# Designing a minibinder against a glycine-rich strand

A glycine lies at the heart of this binding site, one of four in a row along a strand. With no side chains to cover it, this stretch offers a partner its bare backbone. The target is a DUF306 domain-containing protein from Dyadobacter, and the binder is a 63-residue minibinder.

Target sequence: MKNFFPLMVFVLSISFMTSCGKTTTINSNMELTGKWQLESIVQEDDTIKKPPLQKGAFEVSLNFKEKGELEGTSSTNYLTGFYETAQQNTIQLGGGGTERAETSWGNLFVNALPNVNMYDLKPNKLVLYYENNNALIFARAQ

Starting binder: EYRYIFEAYIIDENGNEELLERLVLFKGQDEKTRKRFYEFFVKKLRKEFPKKKLKFKLYEKPV

Here is the predicted structure of the unmutated complex.
């Protein structure tokens, strides 16, 4: 046990060679990766705000992980899939979810995902555009 | 129009199948995207259960 500590500290010190703070704090401001909670949906010039969370429901969220892995939750379902980004902030999503009965809010979200084609990224705001000027608007979780 | 279902099973030592996961693919995805999801999720489950014998299906149902 004590023998693993010196080796881990040495390896962590190399990786943690940290007078530059190279860990995740530098990346949280401008990266797509990480967890995003859905705050509103824009459809046909109307903004639909997140409703009060019902008992037993999930926060609607997406987690953009490394190597194109996508995870998330709708109001009632677990989601898993992939994403792929390209030039000029284009993006494609694909995936699936569990089979629980969905809320109206969750259905708006889930039905939008396969039609997403562009994103706009700010440190704590993500917009996913789908169809003719519709949008999913997220805040960075935590 | 069709709904696409992904299923994964753990196979025990007697050949019995236990359902591990059932997912409904997002509506409106094309065949290329469905194939990529299948390959992606199979790889994910093999990593998560490296010592288990697994079986996978992707099939369609009429809506």

All structures and binding effects here are computed, not measured. Each variant is made from the best design so far, the incumbent, and compared with it.

## K44F

If the binder carries K44F, does binding get stronger? Its helix residue Lys44 forms salt bridges with the target's Glu69 and Glu71 and a hydrogen bond with Thr80.

No, it is predicted to weaken instead, so Lys44 stays. Phe44 finds no steady partner, probably because an uncharged ring cannot replace an amine beside an acidic patch.

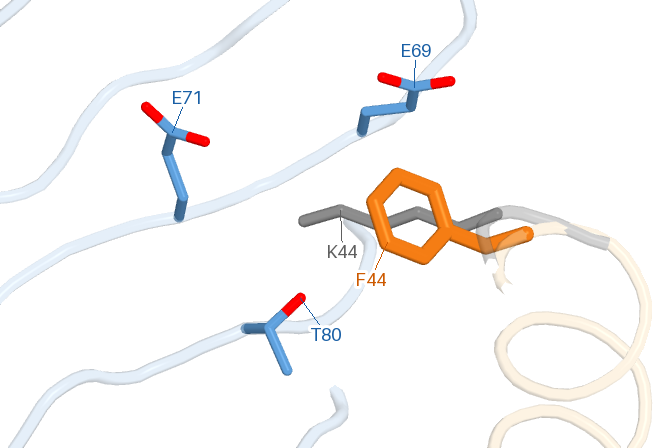
K44F beside target Glu69, Glu71 and Thr80, with the old side chain in gray, the new one in orange and the target in blue. Dashes in these pictures mark polar contacts in a single prediction; the description keeps to bonds found in a majority of the models.

## F37Y

What happens to binding with F37Y? Phe37, on the binder's helix, rests against target Thr80, Gly81, Phe82 and Gly95.

Predicted binding is roughly unchanged, and the incumbent stands. Tyr37 keeps those contacts, reaches Gly94 and hydrogen-bonds to the Thr80 backbone. That bond may do no more than repay the cost of taking the hydroxyl out of water.

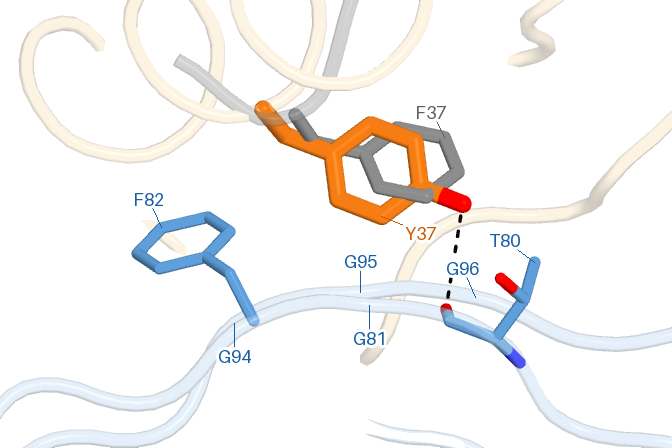
F37Y with target Thr80 to Phe82 and Gly94 to Gly96.

## K27S

Does K27S strengthen the binder's hold? Its loop residue Lys27 only grazes target Pro114.

No, modelled binding stays roughly where it was, and Lys27 remains. Ser27 brushes target Asn111 and Pro114, apparently too lightly to matter.

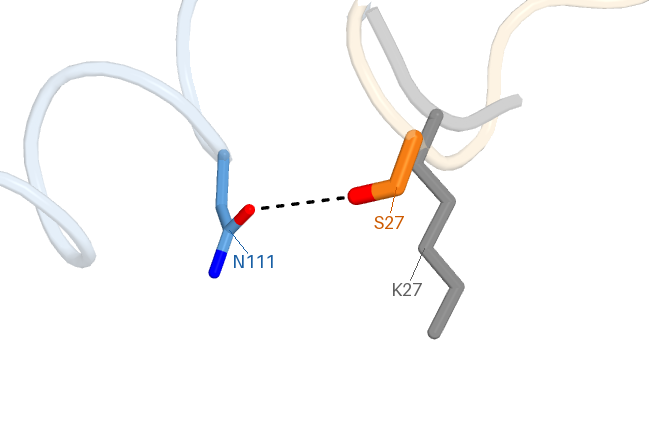
K27S near target Asn111.

## R36A

Would R36A make binding stronger? Arg36, on the binder's helix, lies against target Phe82 and Glu84 and forms a salt bridge with the latter.

No, computed binding stays about the same, so the mutation is left out. Ala36 still touches Phe82 but loses Glu84. The bridge seems to add little, as is common where water competes for the charges.

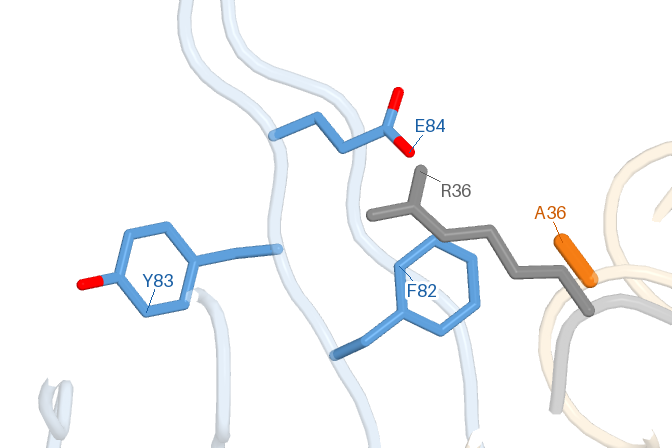
R36A with target Phe82, Tyr83 and Glu84.

## Q29H

What happens if we go with Q29H? The binder's loop residue Gln29 touches target Gly94 and hydrogen-bonds to the backbone of Gly95.

Predicted binding gets weaker, and Gln29 stays. His29 keeps both interactions and adds target Pro114, but binder Phe26 loses contact with Gly94, and binder Phe41 with Thr80. The stiffer ring may disturb the surrounding fit.

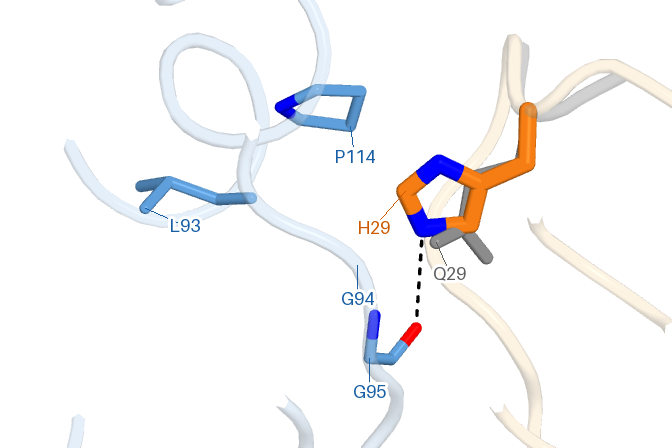
Q29H with target Leu93, Gly94, Gly95 and Pro114.

## F26W

Does F26W tighten the binder's grip? Its loop residue Phe26 nestles among target Leu79, Gly94 to Gly96, Val110, Leu113 and Pro114, and shares a backbone hydrogen bond with Gly95.

Yes, it strengthens predicted binding, and this variant becomes the incumbent. Trp26 trades Leu79 for Leu93 and keeps the rest, including the backbone bond. Its broader ring probably fills the hydrophobic hollow between the target's strand and helix more fully.

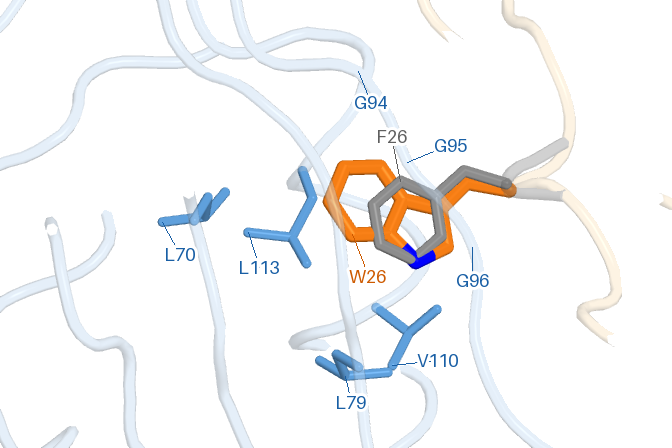
F26W among target Leu70, Leu79, Gly94 to Gly96, Val110 and Leu113.

## K27P

If the binder also carries K27P, does binding get stronger? Its Lys27, now next to Trp26, has only a glancing contact with target Pro114.

No, binding is expected to stay about the same, and the incumbent holds. Pro27 skims target Val110, Asn111 and Pro114. The loop seems to accept a rigid residue without profiting from it.

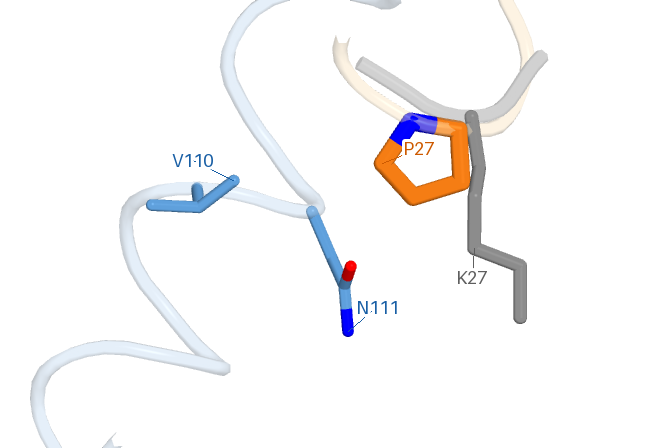
K27P near target Val110 and Asn111.

## V24G

What does V24G do to binding? Val24, on the binder's second strand, pairs backbone to backbone with target Gly97 and leans on Glu99.

Binding gets weaker in the model, so Val24 stays. Gly24 keeps the Gly97 bond and adds one from its backbone to Glu99, but the side-chain packing is gone. Contacts shift elsewhere too: binder Arg3 gains a salt bridge to Glu99, while binder Trp26 and Thr33 lose target Val110 and Gln92, respectively. Lost packing at Glu99 and a floppier strand are plausible causes.

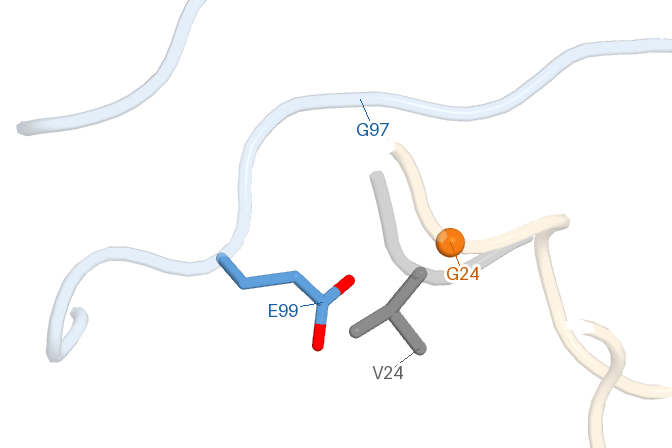
V24G with target Gly97 and Glu99, the old binder laid onto the new pose.

## K52Y

Does K52Y strengthen the hold on the target? Lys52 sits in a binder loop with no steady target contact.

No, predicted binding hardly moves, and Lys52 remains. Tyr52 finds no partner either, presumably because it is too far away.

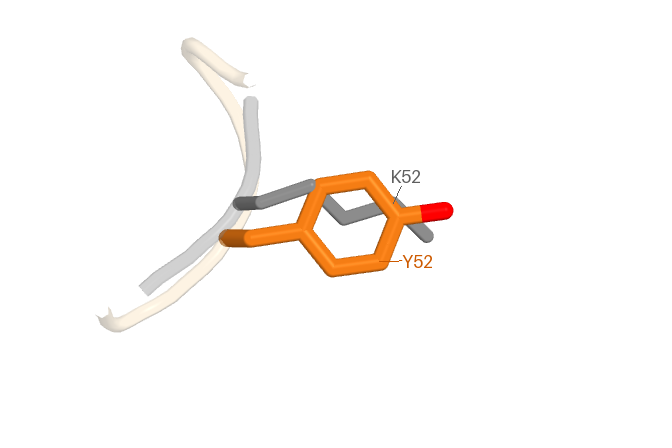
K52Y, with no target residue close enough to draw.

## K43E

Would binding get stronger with K43E? Lys43 is on the binder's helix but does not consistently touch the target.

No, computed binding stays about the same, and the incumbent stands. Glu43 is likewise unengaged. The shifts around binder Arg3, Trp26 and Thr33 seen with V24G recur here, which suggests they do not explain that variant's setback.

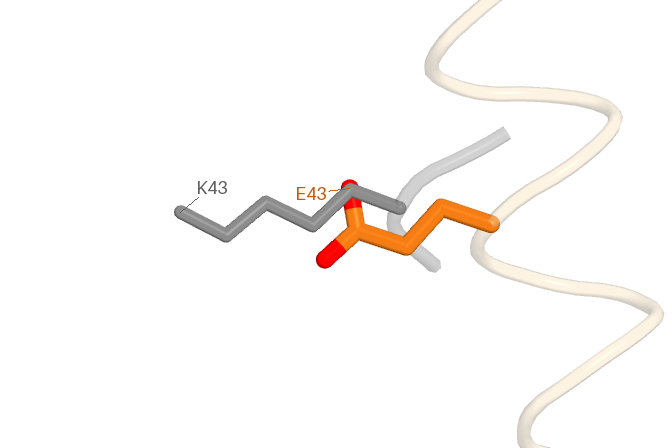
K43E, with no target residue within drawing range.

## F37Y with Trp26 in place

What happens with F37Y now that the binder carries Trp26? In this incumbent, Phe37 contacts target Gly81, Phe82 and Gly95.

Predicted binding gets weaker, so Phe37 stays. Tyr37 again adds Gly94 and the bond to the Thr80 backbone. This time, though, binder Phe41 loses Thr80 and binder Lys44 loses its salt bridge to target Glu71. Making room for the hydroxyl may come at the neighbours' expense, depending on the rest of the design.

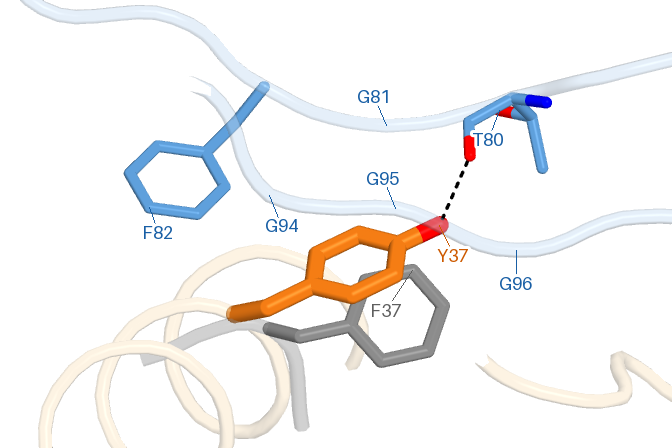
F37Y beside target Thr80 to Phe82 and Gly94 to Gly96.

## F41R

Does F41R strengthen binding? Phe41, on the binder's helix, rests on target Thr80.

Yes, modelled binding strengthens, and Arg41 joins Trp26 in the new incumbent. The arginine still lies against Thr80 and now hydrogen-bonds to it. Meanwhile, binder Leu23 loses Thr80, and binder Lys44 comes near the like-charged target Lys65. The gain may reflect removing an aromatic ring from a polar spot, since the contacts alone cannot show that the new bond is responsible.

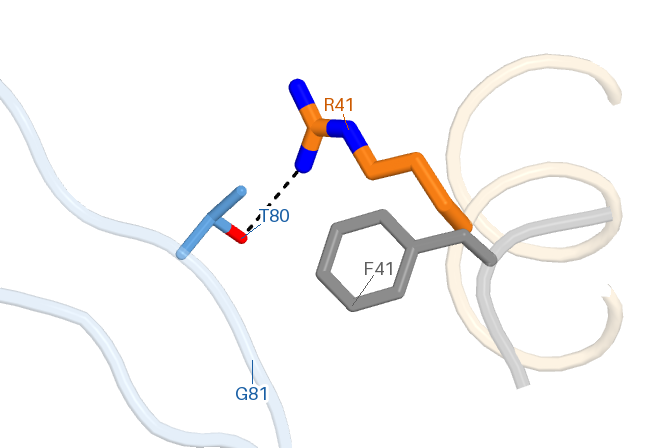
F41R with target Thr80 and Gly81.

## K27P with Trp26 and Arg41 in place

If this incumbent carries K27P, does it bind more strongly? Its loop residue Lys27 still just brushes target Pro114.

No, predicted binding stays about the same, and the proline is not kept. Pro27 lightly touches target Asn111 and Pro114, and binder Trp26 picks up target Leu79. The position again looks peripheral.

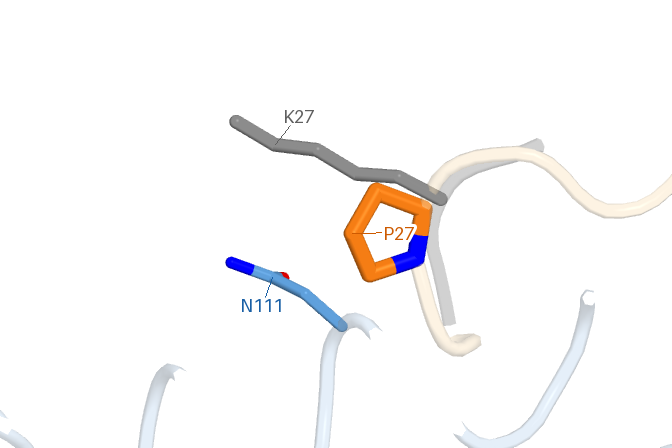
K27P near target Asn111.

## R3E

What happens to binding with R3E? Arg3, on the binder's first strand, has no lasting target contact in the incumbent.

Very little changes in the prediction, so Arg3 remains. Glu3 has no partner either, which probably explains why reversing the charge is tolerated.

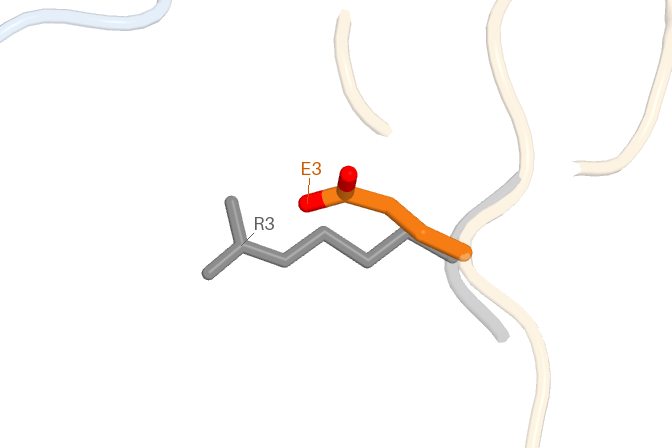
R3E, with no target residue near enough to show.

## R41A

Does R41A improve the binder's hold? Its helix residue Arg41 touches and hydrogen-bonds to target Thr80.

No, computed binding stays roughly where it was, and Arg41 is retained. Ala41 makes no steady contact, while binder Lys44 gains a hydrogen bond to Thr80. Perhaps the lysine compensates, or perhaps F41R helps mainly by removing the phenylalanine.

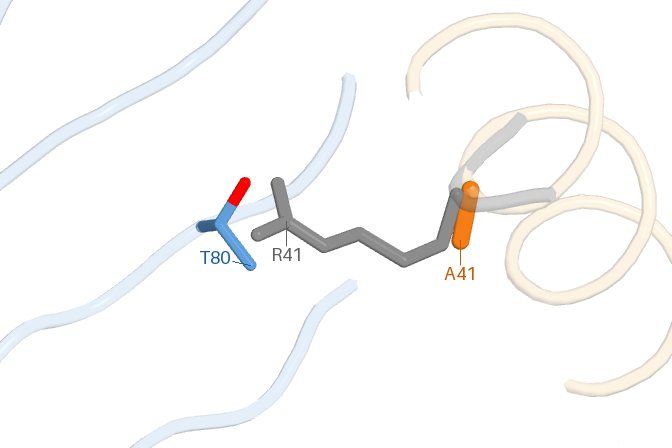
R41A beside target Thr80.

## K52Y with Trp26 and Arg41 in place

Would K52Y make this incumbent bind more strongly? Its loop residue Lys52 still sits apart from the target.

No, binding is predicted to stay about the same, and the incumbent holds. Tyr52 again appears to be out of the target's reach.

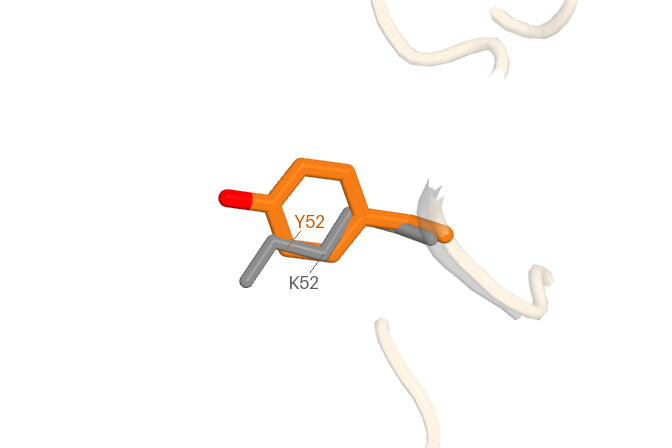
K52Y, with no target residue close enough to appear.

## The resulting design: F26W+F41R

The best design overall is F26W+F41R. It is predicted to bind far better than the starting binder, and its interface is modelled with confidence.

Final binder: EYRYIFEAYIIDENGNEELLERLVLWKGQDEKTRKRFYEFRVKKLRKEFPKKKLKFKLYEKPV

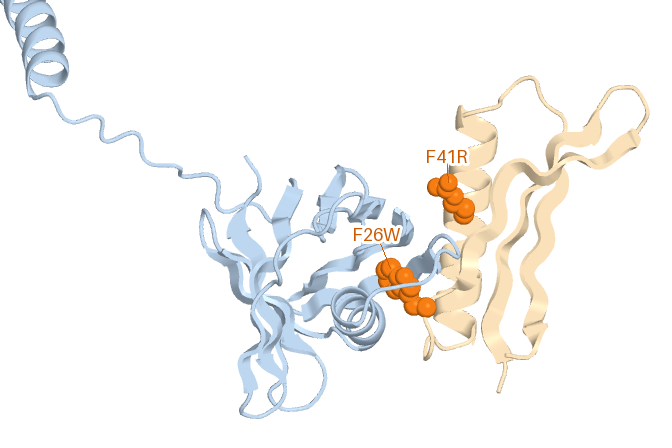
The whole complex, with the target in pale blue, the binder in pale orange and the F26W+F41R side chains as orange spheres.

## What this target wants

The predictions favor a large aromatic at binder position 26, tryptophan over phenylalanine, lying between the target's glycine run and its Val110, Leu113 and Pro114. Backbone hydrogen bonds from binder positions 24 and 26 fasten onto that run. Nearby in the binder, they favor valine over glycine at 24 and glutamine over histidine at 29.

Along the binder's helix, they favor keeping Phe37 against target Gly81 and Phe82, and a positive lysine at 44 facing target Glu71. Position 41 fares better with arginine than with phenylalanine, although alanine serves about as well as arginine. Avoid phenylalanine at 44, and tyrosine at 37 when Trp26 is present. Binder positions 3, 27, 36, 43 and 52 tolerate the mutations tried, with no clear gain in predicted binding.